Student: What is the target, and where does the binder sit?

Tutor: It is a response regulator receiver domain-containing protein from Mucilaginibacter, possibly just one domain of it. The site is a largely hydrophobic helical surface with neighbouring loops, edged by charged residues.

Student: The target sequence is: MYDFNLACVIDDDSIARLMSEIMIFNYKISKKTITFENGKAALDYFKLFKDKPDMLPEFILLDIDMPVLNGWRFIERFARLAPDLSRKVVIYLVSASLDPHDHHRASALELVSGFIIKPVNKTALEQVVKAAMTDKNITYFGK

The starting design, a 78-residue minibinder, is: MTEEEKRREIDEFLEMARAFVERARPLSPEDKERAARALLLQAKYVAASVRGEPIPKPDSLPPYLEAGLDAALKYLLA

The predicted pose of the binder on its target:
């Protein structure tokens, strides 16, 4: 039994993406996880499926330290897209370091529901679930 | 934590670890080493949780895990 139907991981580190995907599934957080190695690929996907709520993630784990389109730039572009999406999507930022400036910047962004220090572990994922369930009504249909 | 809760957390980690290793098996040697390091770091966090200790900083692997890394790679990812 899974807390969510679809999660998303955006991170240029292929091992980080794989570990997050496996943990999300095996700790029963989400039935499925889609992953992207960069923010552009993710934005293209969201534009394509904006009217199909079952194809949109309920939350995103977003690495801020990506080289081509960093997580901050992704959020700027996603903010313009988010009102058009057929479901609410919340963002949890993931960073390799605890930079007080980044934490302060993240807390000012309405789309960002939390900030996680890498590596993502089970405890961090449990906090994501707790916060995301507080932000929405979740109905289980016996899966 | 009760002894039952500790056992459950360890079992969940082992099940996750088995799934991760299977997905890491076709990776390049360099990526297999990165995968093994990531998995051992998760093991460090689970051990801290089971012992009721604070979540450790995301540092490099301690020396005793570094010493075992090559053997673990050969056994788990080959």
């Amino acid at each position: 039994m899974y807390d969510f139907n679809l999660a998303c991981v955006i991170d240029d580190d292929s091992i980080a993406r794989l570990m997050s995907e496996i943990m999300i599934f095996n700790y029963k957080i989400s039935k499925k996880t889609i992953t992207f190695e960069n923010g552009k690929a993710a934005l293209d996907y969201f534009k394509l499926f904006k009217d199909k709520p079952d194809m949109l993630p309920e939350f995103i784990l977003l690495d801020i330290d990506m080289p081509v389109l960093n997580g901050w730039r992704f959020i700027e572009r996603f903010a313009r897209l988010a009102p058009d999406l057929s479901r609410k999507v919340v963002i949890y930022l993931v960073s390799a370091s605890l930079d007080p400036h980044d934490h302060h910047r993240a807390s000012a962004l309405e789309l960002v529901s939390g900030f996680i220090i890498k590596p993502v572990n089970k405890t961090a994922l449990e906090q994501v679930v707790k916060a995301a369930m507080t932000d929405k009504n979740i109905t289980y249909f016996g899966k | 934590m009760t002894e039952e809760e500790k056992r459950r957390e360890i079992d969940e980690f082992l099940e996750m670890a088995r799934a991760f290793v299977e997905r890491a098996r076709p990776l390049s040697p360099e990526d297999k080493e990165r995968a093994a390091r990531a998995l051992l770091l998760q093991a460090k966090y689970v051990a801290a949780s089971v012992r009721g200790e604070p979540i450790p900083k995301p540092d490099s692997l301690p020396p005793y895990l570094e010493a075992g890394l090559d053997a673990a790679l050969k056994y788990l990812l080959a």

How should I read the comparisons?

Tutor: All structures and binding effects here are computed, not measured. Each variant is compared with the baseline, the best design so far.

Student: Take A35L with Q42Y, in the binder's second helix. A35 grazes target I15, while Q42 lies against target M19, M23 and N121 and hydrogen-bonds to the backbone of V120.

Tutor: The pair brings a large predicted loss, with no reliable placement on the target. Both side chains grow and may crowd the interface, but their effects can't be separated here.

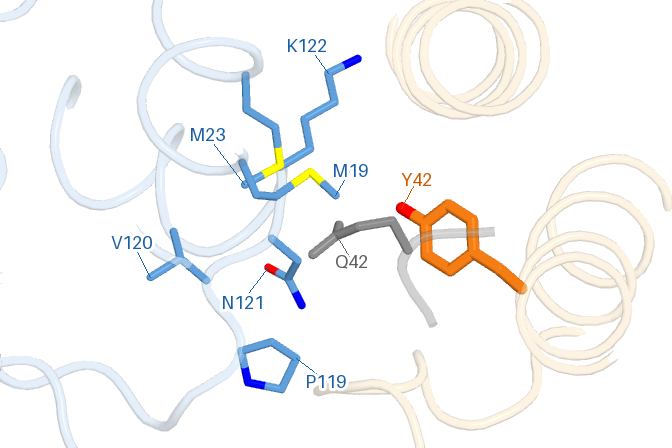
Q42Y on the earlier design's pose near target M19, M23 and V120, with the old side chain gray, the new one orange and target residues blue. The close-ups each come from a single predicted structure, whose polar contacts are dashed; the text follows the consensus of the predictions, so the two can differ.

Student: What about R34Y? In that same helix, R34 forms a salt bridge with target D13 and rests on I15.

Tutor: That is a predicted loss. Tyrosine still touches target I15 and hydrogen-bonds to D13, but a neutral hydroxyl probably suits the carboxylate less than arginine's positive charge does.

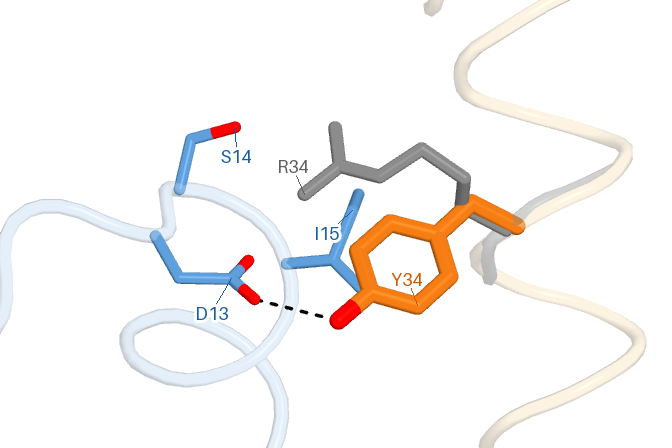
R34Y beside target D13, S14 and I15.

Student: In the first helix, E12 leans on target Y27 and pairs with K122. What does E12A do?

Tutor: The prediction is essentially unchanged. Alanine keeps the contact with target Y27 and gives up the salt bridge, suggesting that this charge pair adds little.

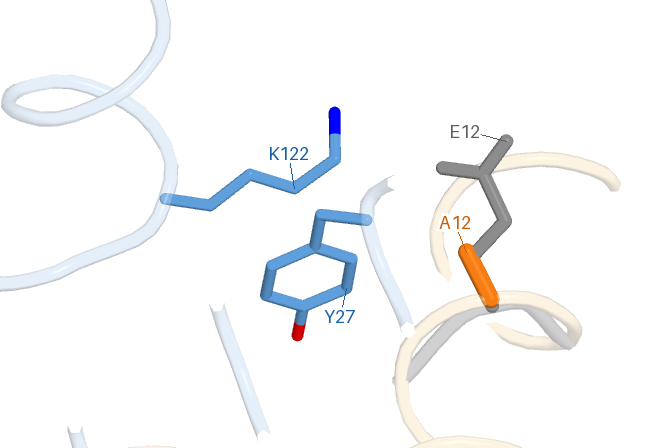
E12A near target Y27 and K122.

Student: Further along that helix, F20 nestles among target L18, M19 and I22. How does F20H fare?

Tutor: It gives a large predicted loss and no dependable bound arrangement. Histidine is smaller and more polar, so it is probably a poor partner for three hydrophobic side chains.

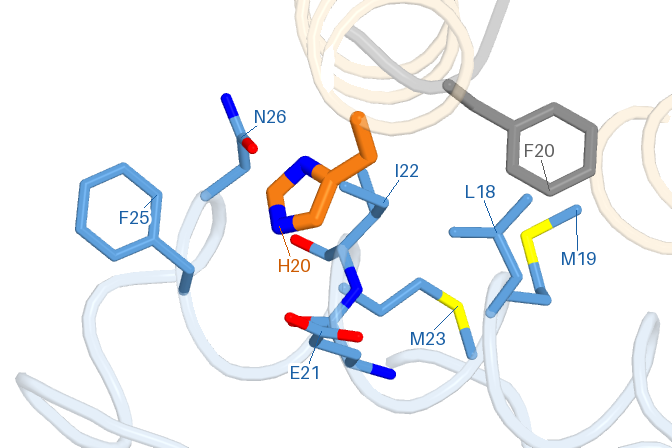
F20H on the earlier design's pose, facing target L18, M19 and I22.

Student: And E15L, where the first-helix glutamate only brushes target N26?

Tutor: The predicted effect is neutral. Leucine also just brushes target N26, so it seems to find little surface to bury.

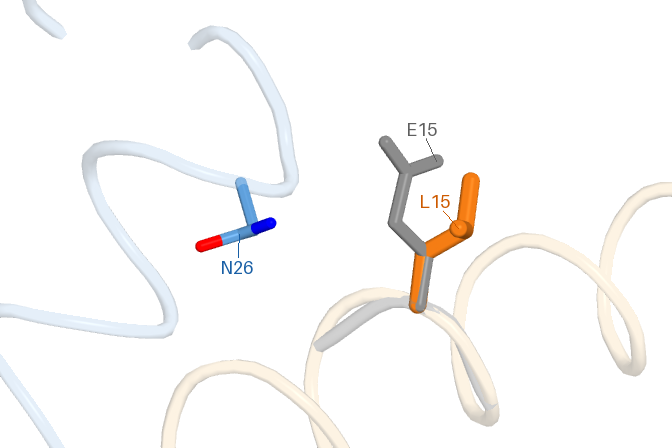
E15L next to target N26.

Student: Consider E12D with R23D. E12 meets target Y27 and K122, and R23, also in the first helix, lies across target L18 and I22 and forms a salt bridge with E21.

Tutor: A large predicted loss follows, and the binder's placement becomes uncertain. Since position 12 tolerates alanine, R23D is the likelier cause: it shortens the side chain and puts negative charge near target E21. Neither mutation is isolated, though.

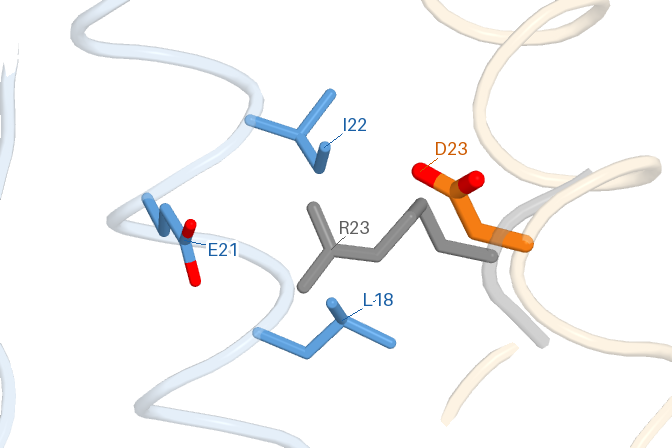
R23D on the earlier design's pose, near target L18, E21 and I22.

Student: What happens with Y45F and S49H in the second helix? Y45 rests on target P119 and N121, while S49 has no stable contact.

Tutor: This variant is a predicted gain and becomes the baseline. F45 keeps both contacts, and H49 makes no lasting ones. Elsewhere, binder E9 gains a salt bridge to target K122, and binder P58 leaves target K118. The tyrosine hydroxyl looks dispensable, but neither mutation can take the credit alone.

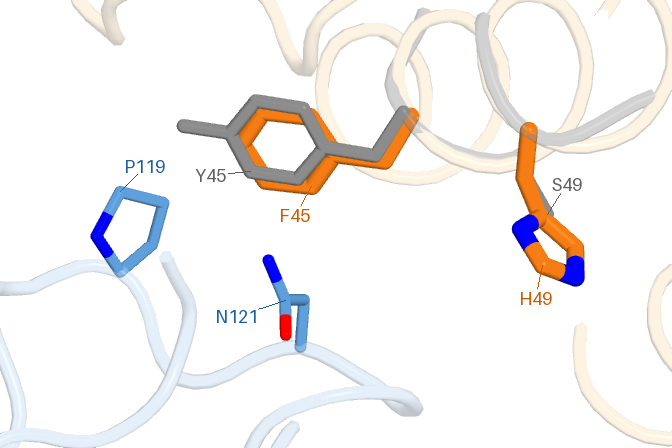
Y45F and S49H, with target P119 and N121.

Student: From there, try R23L with F45L. R23 touches target L18, I22 and E21, and F45 touches target P119 and N121.

Tutor: The result is a large predicted loss. Both leucines keep the packing partners, and binder E12 and I55 pick up target Y27 and G142 respectively, but the salt bridge to target E21 is gone. Losing that charge, the aromatic ring at 45, or both may be responsible.

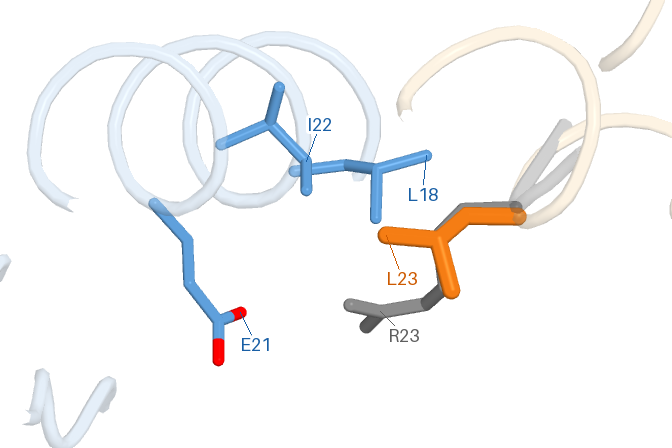
R23L beside target L18, E21 and I22.

Student: E66R lies in the third helix, where the glutamate has no consistent contact with the target. Does it matter?

Tutor: It yields a predicted gain, so the baseline now carries Y45F, S49H and E66R. R66 has no consistent contact either, and binder F45 loses touch with target N121. The contacts don't explain the gain, though overall charge or the binder's own fold could contribute.

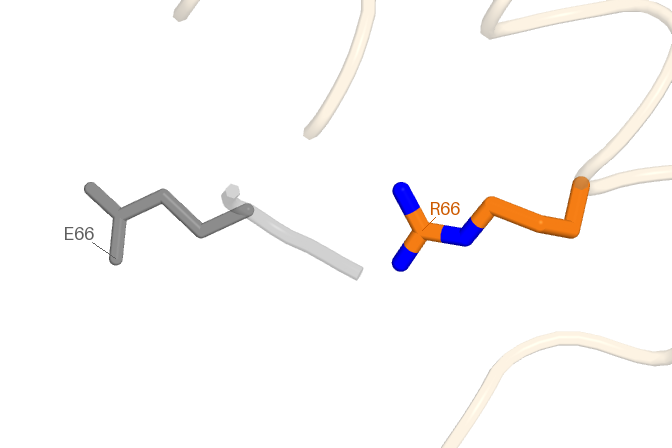
E66R, with the old binder laid onto the new pose and no target residue close enough to draw.

Student: What about A35L alone? In this baseline, A35 sits against target I15.

Tutor: By itself it causes a large predicted loss. Leucine reaches target I15 and M19, but binder M16 loses target M19 and I22, and binder F20 loses target L18. The extra bulk appears to wedge the first helix away, which may also help explain the earlier result with Q42Y.

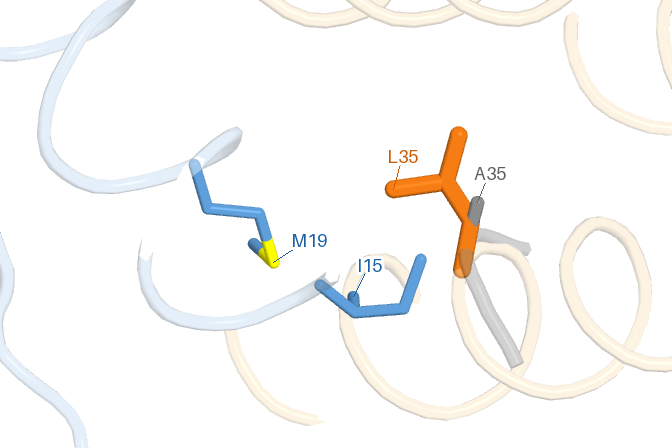
A35L against target I15 and M19.

Student: Suppose E9M is combined with R23E. E9, in the first helix, pairs with target K122, and R23 pairs with target E21 while covering L18 and I22.

Tutor: Together they produce a large predicted loss. M9 makes no persistent contact, and binder E23 keeps only target L18. Both salt bridges vanish, and repulsion from target E21 is plausible. All three variants replacing R23 lose heavily, although each carries a second mutation.

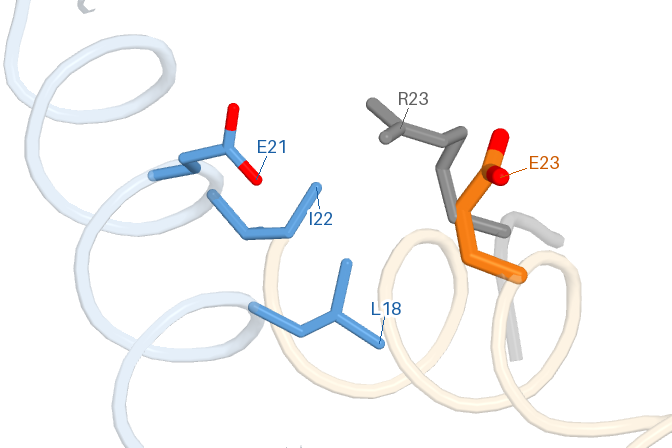
R23E near target L18, E21 and I22.

Student: D31, in the second helix, skims target I15. What comes of D31E?

Tutor: There is no appreciable predicted change. The longer side chain skims target S14 as well as I15, probably too lightly to matter.

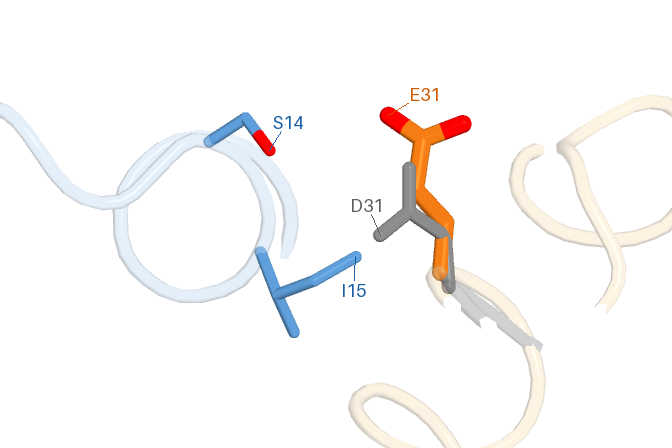
D31E alongside target S14 and I15.

Student: And A24W with D31I? A24, in the first helix, makes only glancing contact with target L18, as D31 does with target I15.

Tutor: Here the predicted loss is large, and no convincing complex emerges. Tryptophan may be too big for alanine's space, but removing the charge at 31 could contribute too.

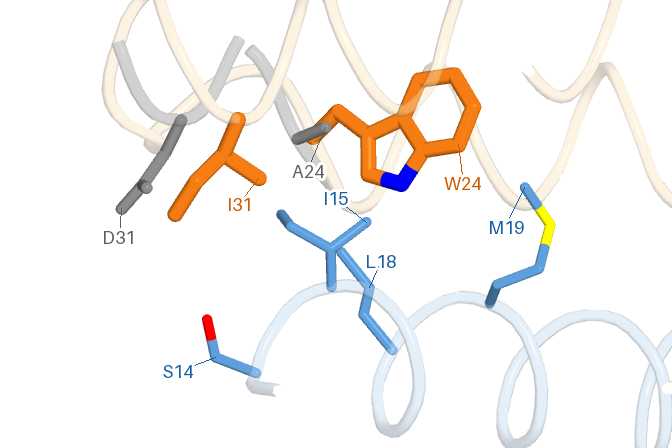
A24W and D31I on the earlier design's pose, near target S14, I15, L18 and M19.

Student: L27 is in the loop between the first two helices and lightly touches target I15. How about L27S?

Tutor: It comes out as a predicted loss. Serine makes no regular contact with the target. So faint an original contact hardly explains that, and leucine may also help hold the binder's helices together.

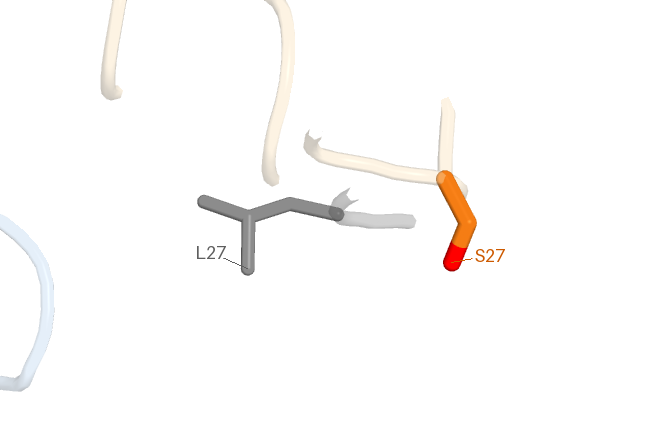
L27S, with the old binder laid onto the new pose and no target residue near enough to show.

Student: What does F13K do? This first-helix phenylalanine just grazes target Y27.

Tutor: It leads to a large predicted loss, without a trustworthy binding position. Again the contact says little. F13 may support the binder's core, where lysine would fit poorly, or the new charge may sit badly near target K122.

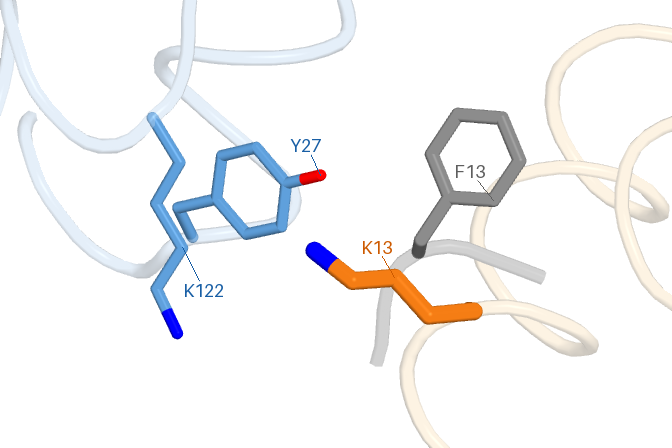
F13K on the earlier design's pose, near target Y27 and K122.

Student: Take F20M with Q42Y. F20 contacts target L18, M19 and I22, and Q42 contacts target M19, M23 and N121 and bonds to the V120 backbone.

Tutor: The combination shows a large predicted loss. Binder M20 no longer reaches target L18. Y42 keeps its packing partners and adds target P119, but lacks the backbone hydrogen bond. Glutamine's amide may suit this meeting of hydrophobic and polar surfaces better than a ring, though either mutation could be costly.

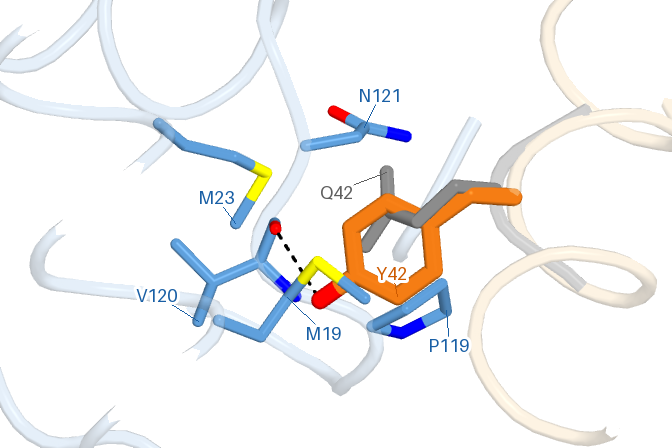
Q42Y among target M19, M23, P119, V120 and N121.

Student: And F20M with D31F? F20 has the same three hydrophobic partners, and D31 has its faint contact with target I15.

Tutor: That too is a large predicted loss, even though binder M20 keeps all three partners and F31 spreads over target S14, I15 and L18. The contacts alone don't account for it. Flexible methionine may fill the space less well than a flat ring, or F31 may crowd the edge.

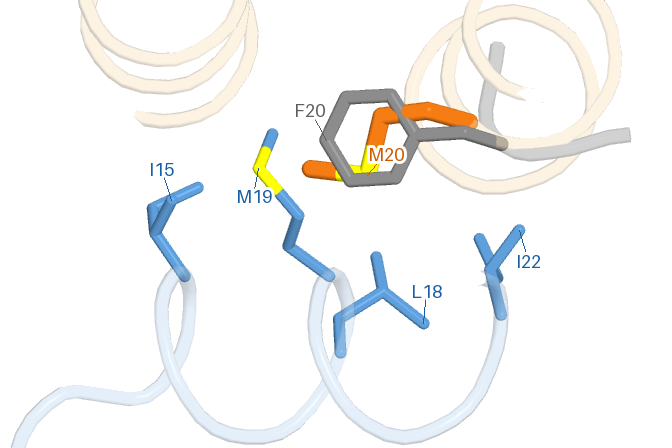
F20M facing target I15, L18, M19 and I22.

Student: What about A24F alone, at the alanine that only just reaches target L18?

Tutor: The outcome is a large predicted loss. Phenylalanine presses on target I15 and L18, and binder F45 regains target N121, so added contact is no guarantee of improvement. Together with the tryptophan variant, this suggests that position 24 has little room for a ring.

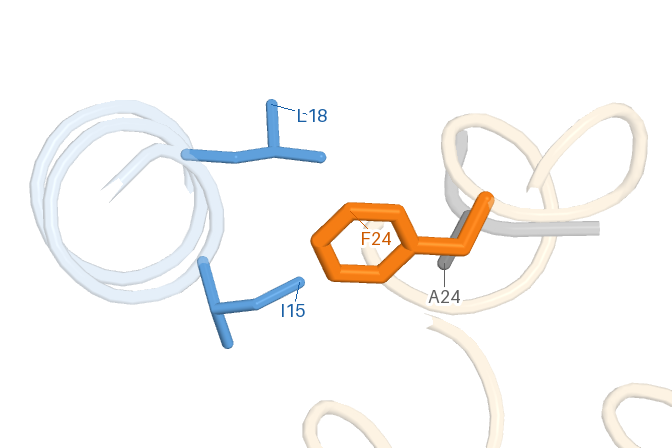
A24F against target I15 and L18.

Student: How does E12Q compare? In this baseline, E12 forms a salt bridge with target K122.

Tutor: The prediction stays level. Glutamine hydrogen-bonds to target K122 instead. As with alanine, the charge at position 12 seems unnecessary.

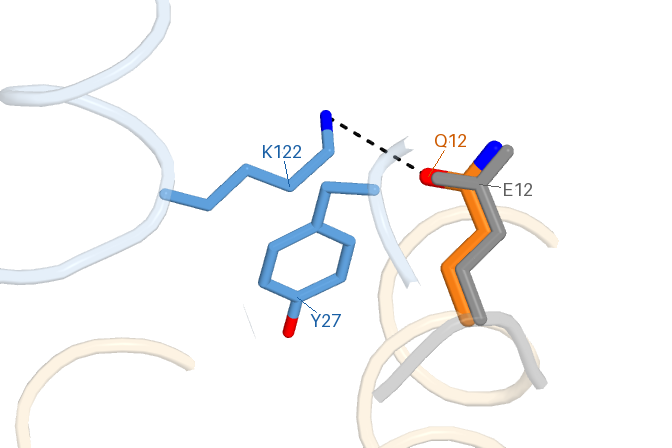
E12Q near target Y27 and K122.

Student: Which design is best overall?

Tutor: The baseline carrying Y45F, S49H and E66R, a large predicted gain over the start, with a confidently modelled interface. Its sequence is: MTEEEKRREIDEFLEMARAFVERARPLSPEDKERAARALLLQAKFVAAHVRGEPIPKPDSLPPYLRAGLDAALKYLLA

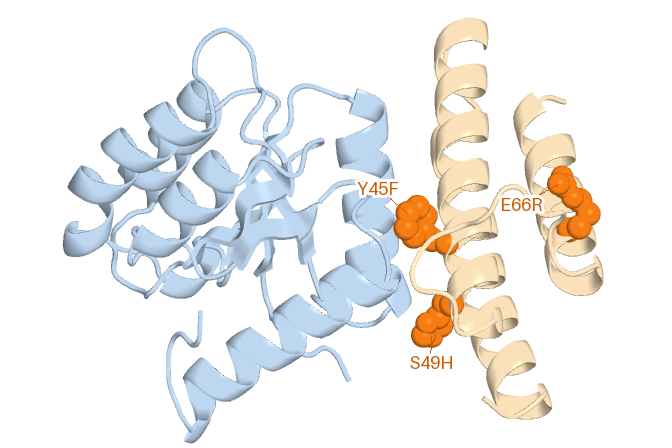
The whole final complex, with the target pale blue, the binder pale orange and the side chains that differ from the start as orange spheres.

Student: So what does this target want from a binder?

Tutor: The predictions favor hydrophobic cover for target L18, M19, I22 and M23, supplied by binder M16, F20 and L39, with phenylalanine preferred at 20. M16 and L39 are never mutated, so their roles rest on contacts alone, as does that of binder L41 on target P119.

Around that patch, they favor arginine at binder 34 for target D13. With less certainty, since the evidence comes from paired mutations, they favor arginine at 23 for target E21, glutamine at 42 for the target V120 backbone, and phenylalanine at 45 over target P119. H49 and R66 belong to the favored design without a clear contact role.

Binder positions 12 and 15 tolerate the single mutations tried, and 31 accepts either acidic residue. The predictions argue against enlarging binder A24 or A35 with bulky side chains, putting acids opposite target E21, or making binder F13, F20 or L27 polar, even where the contact with the target looks slight.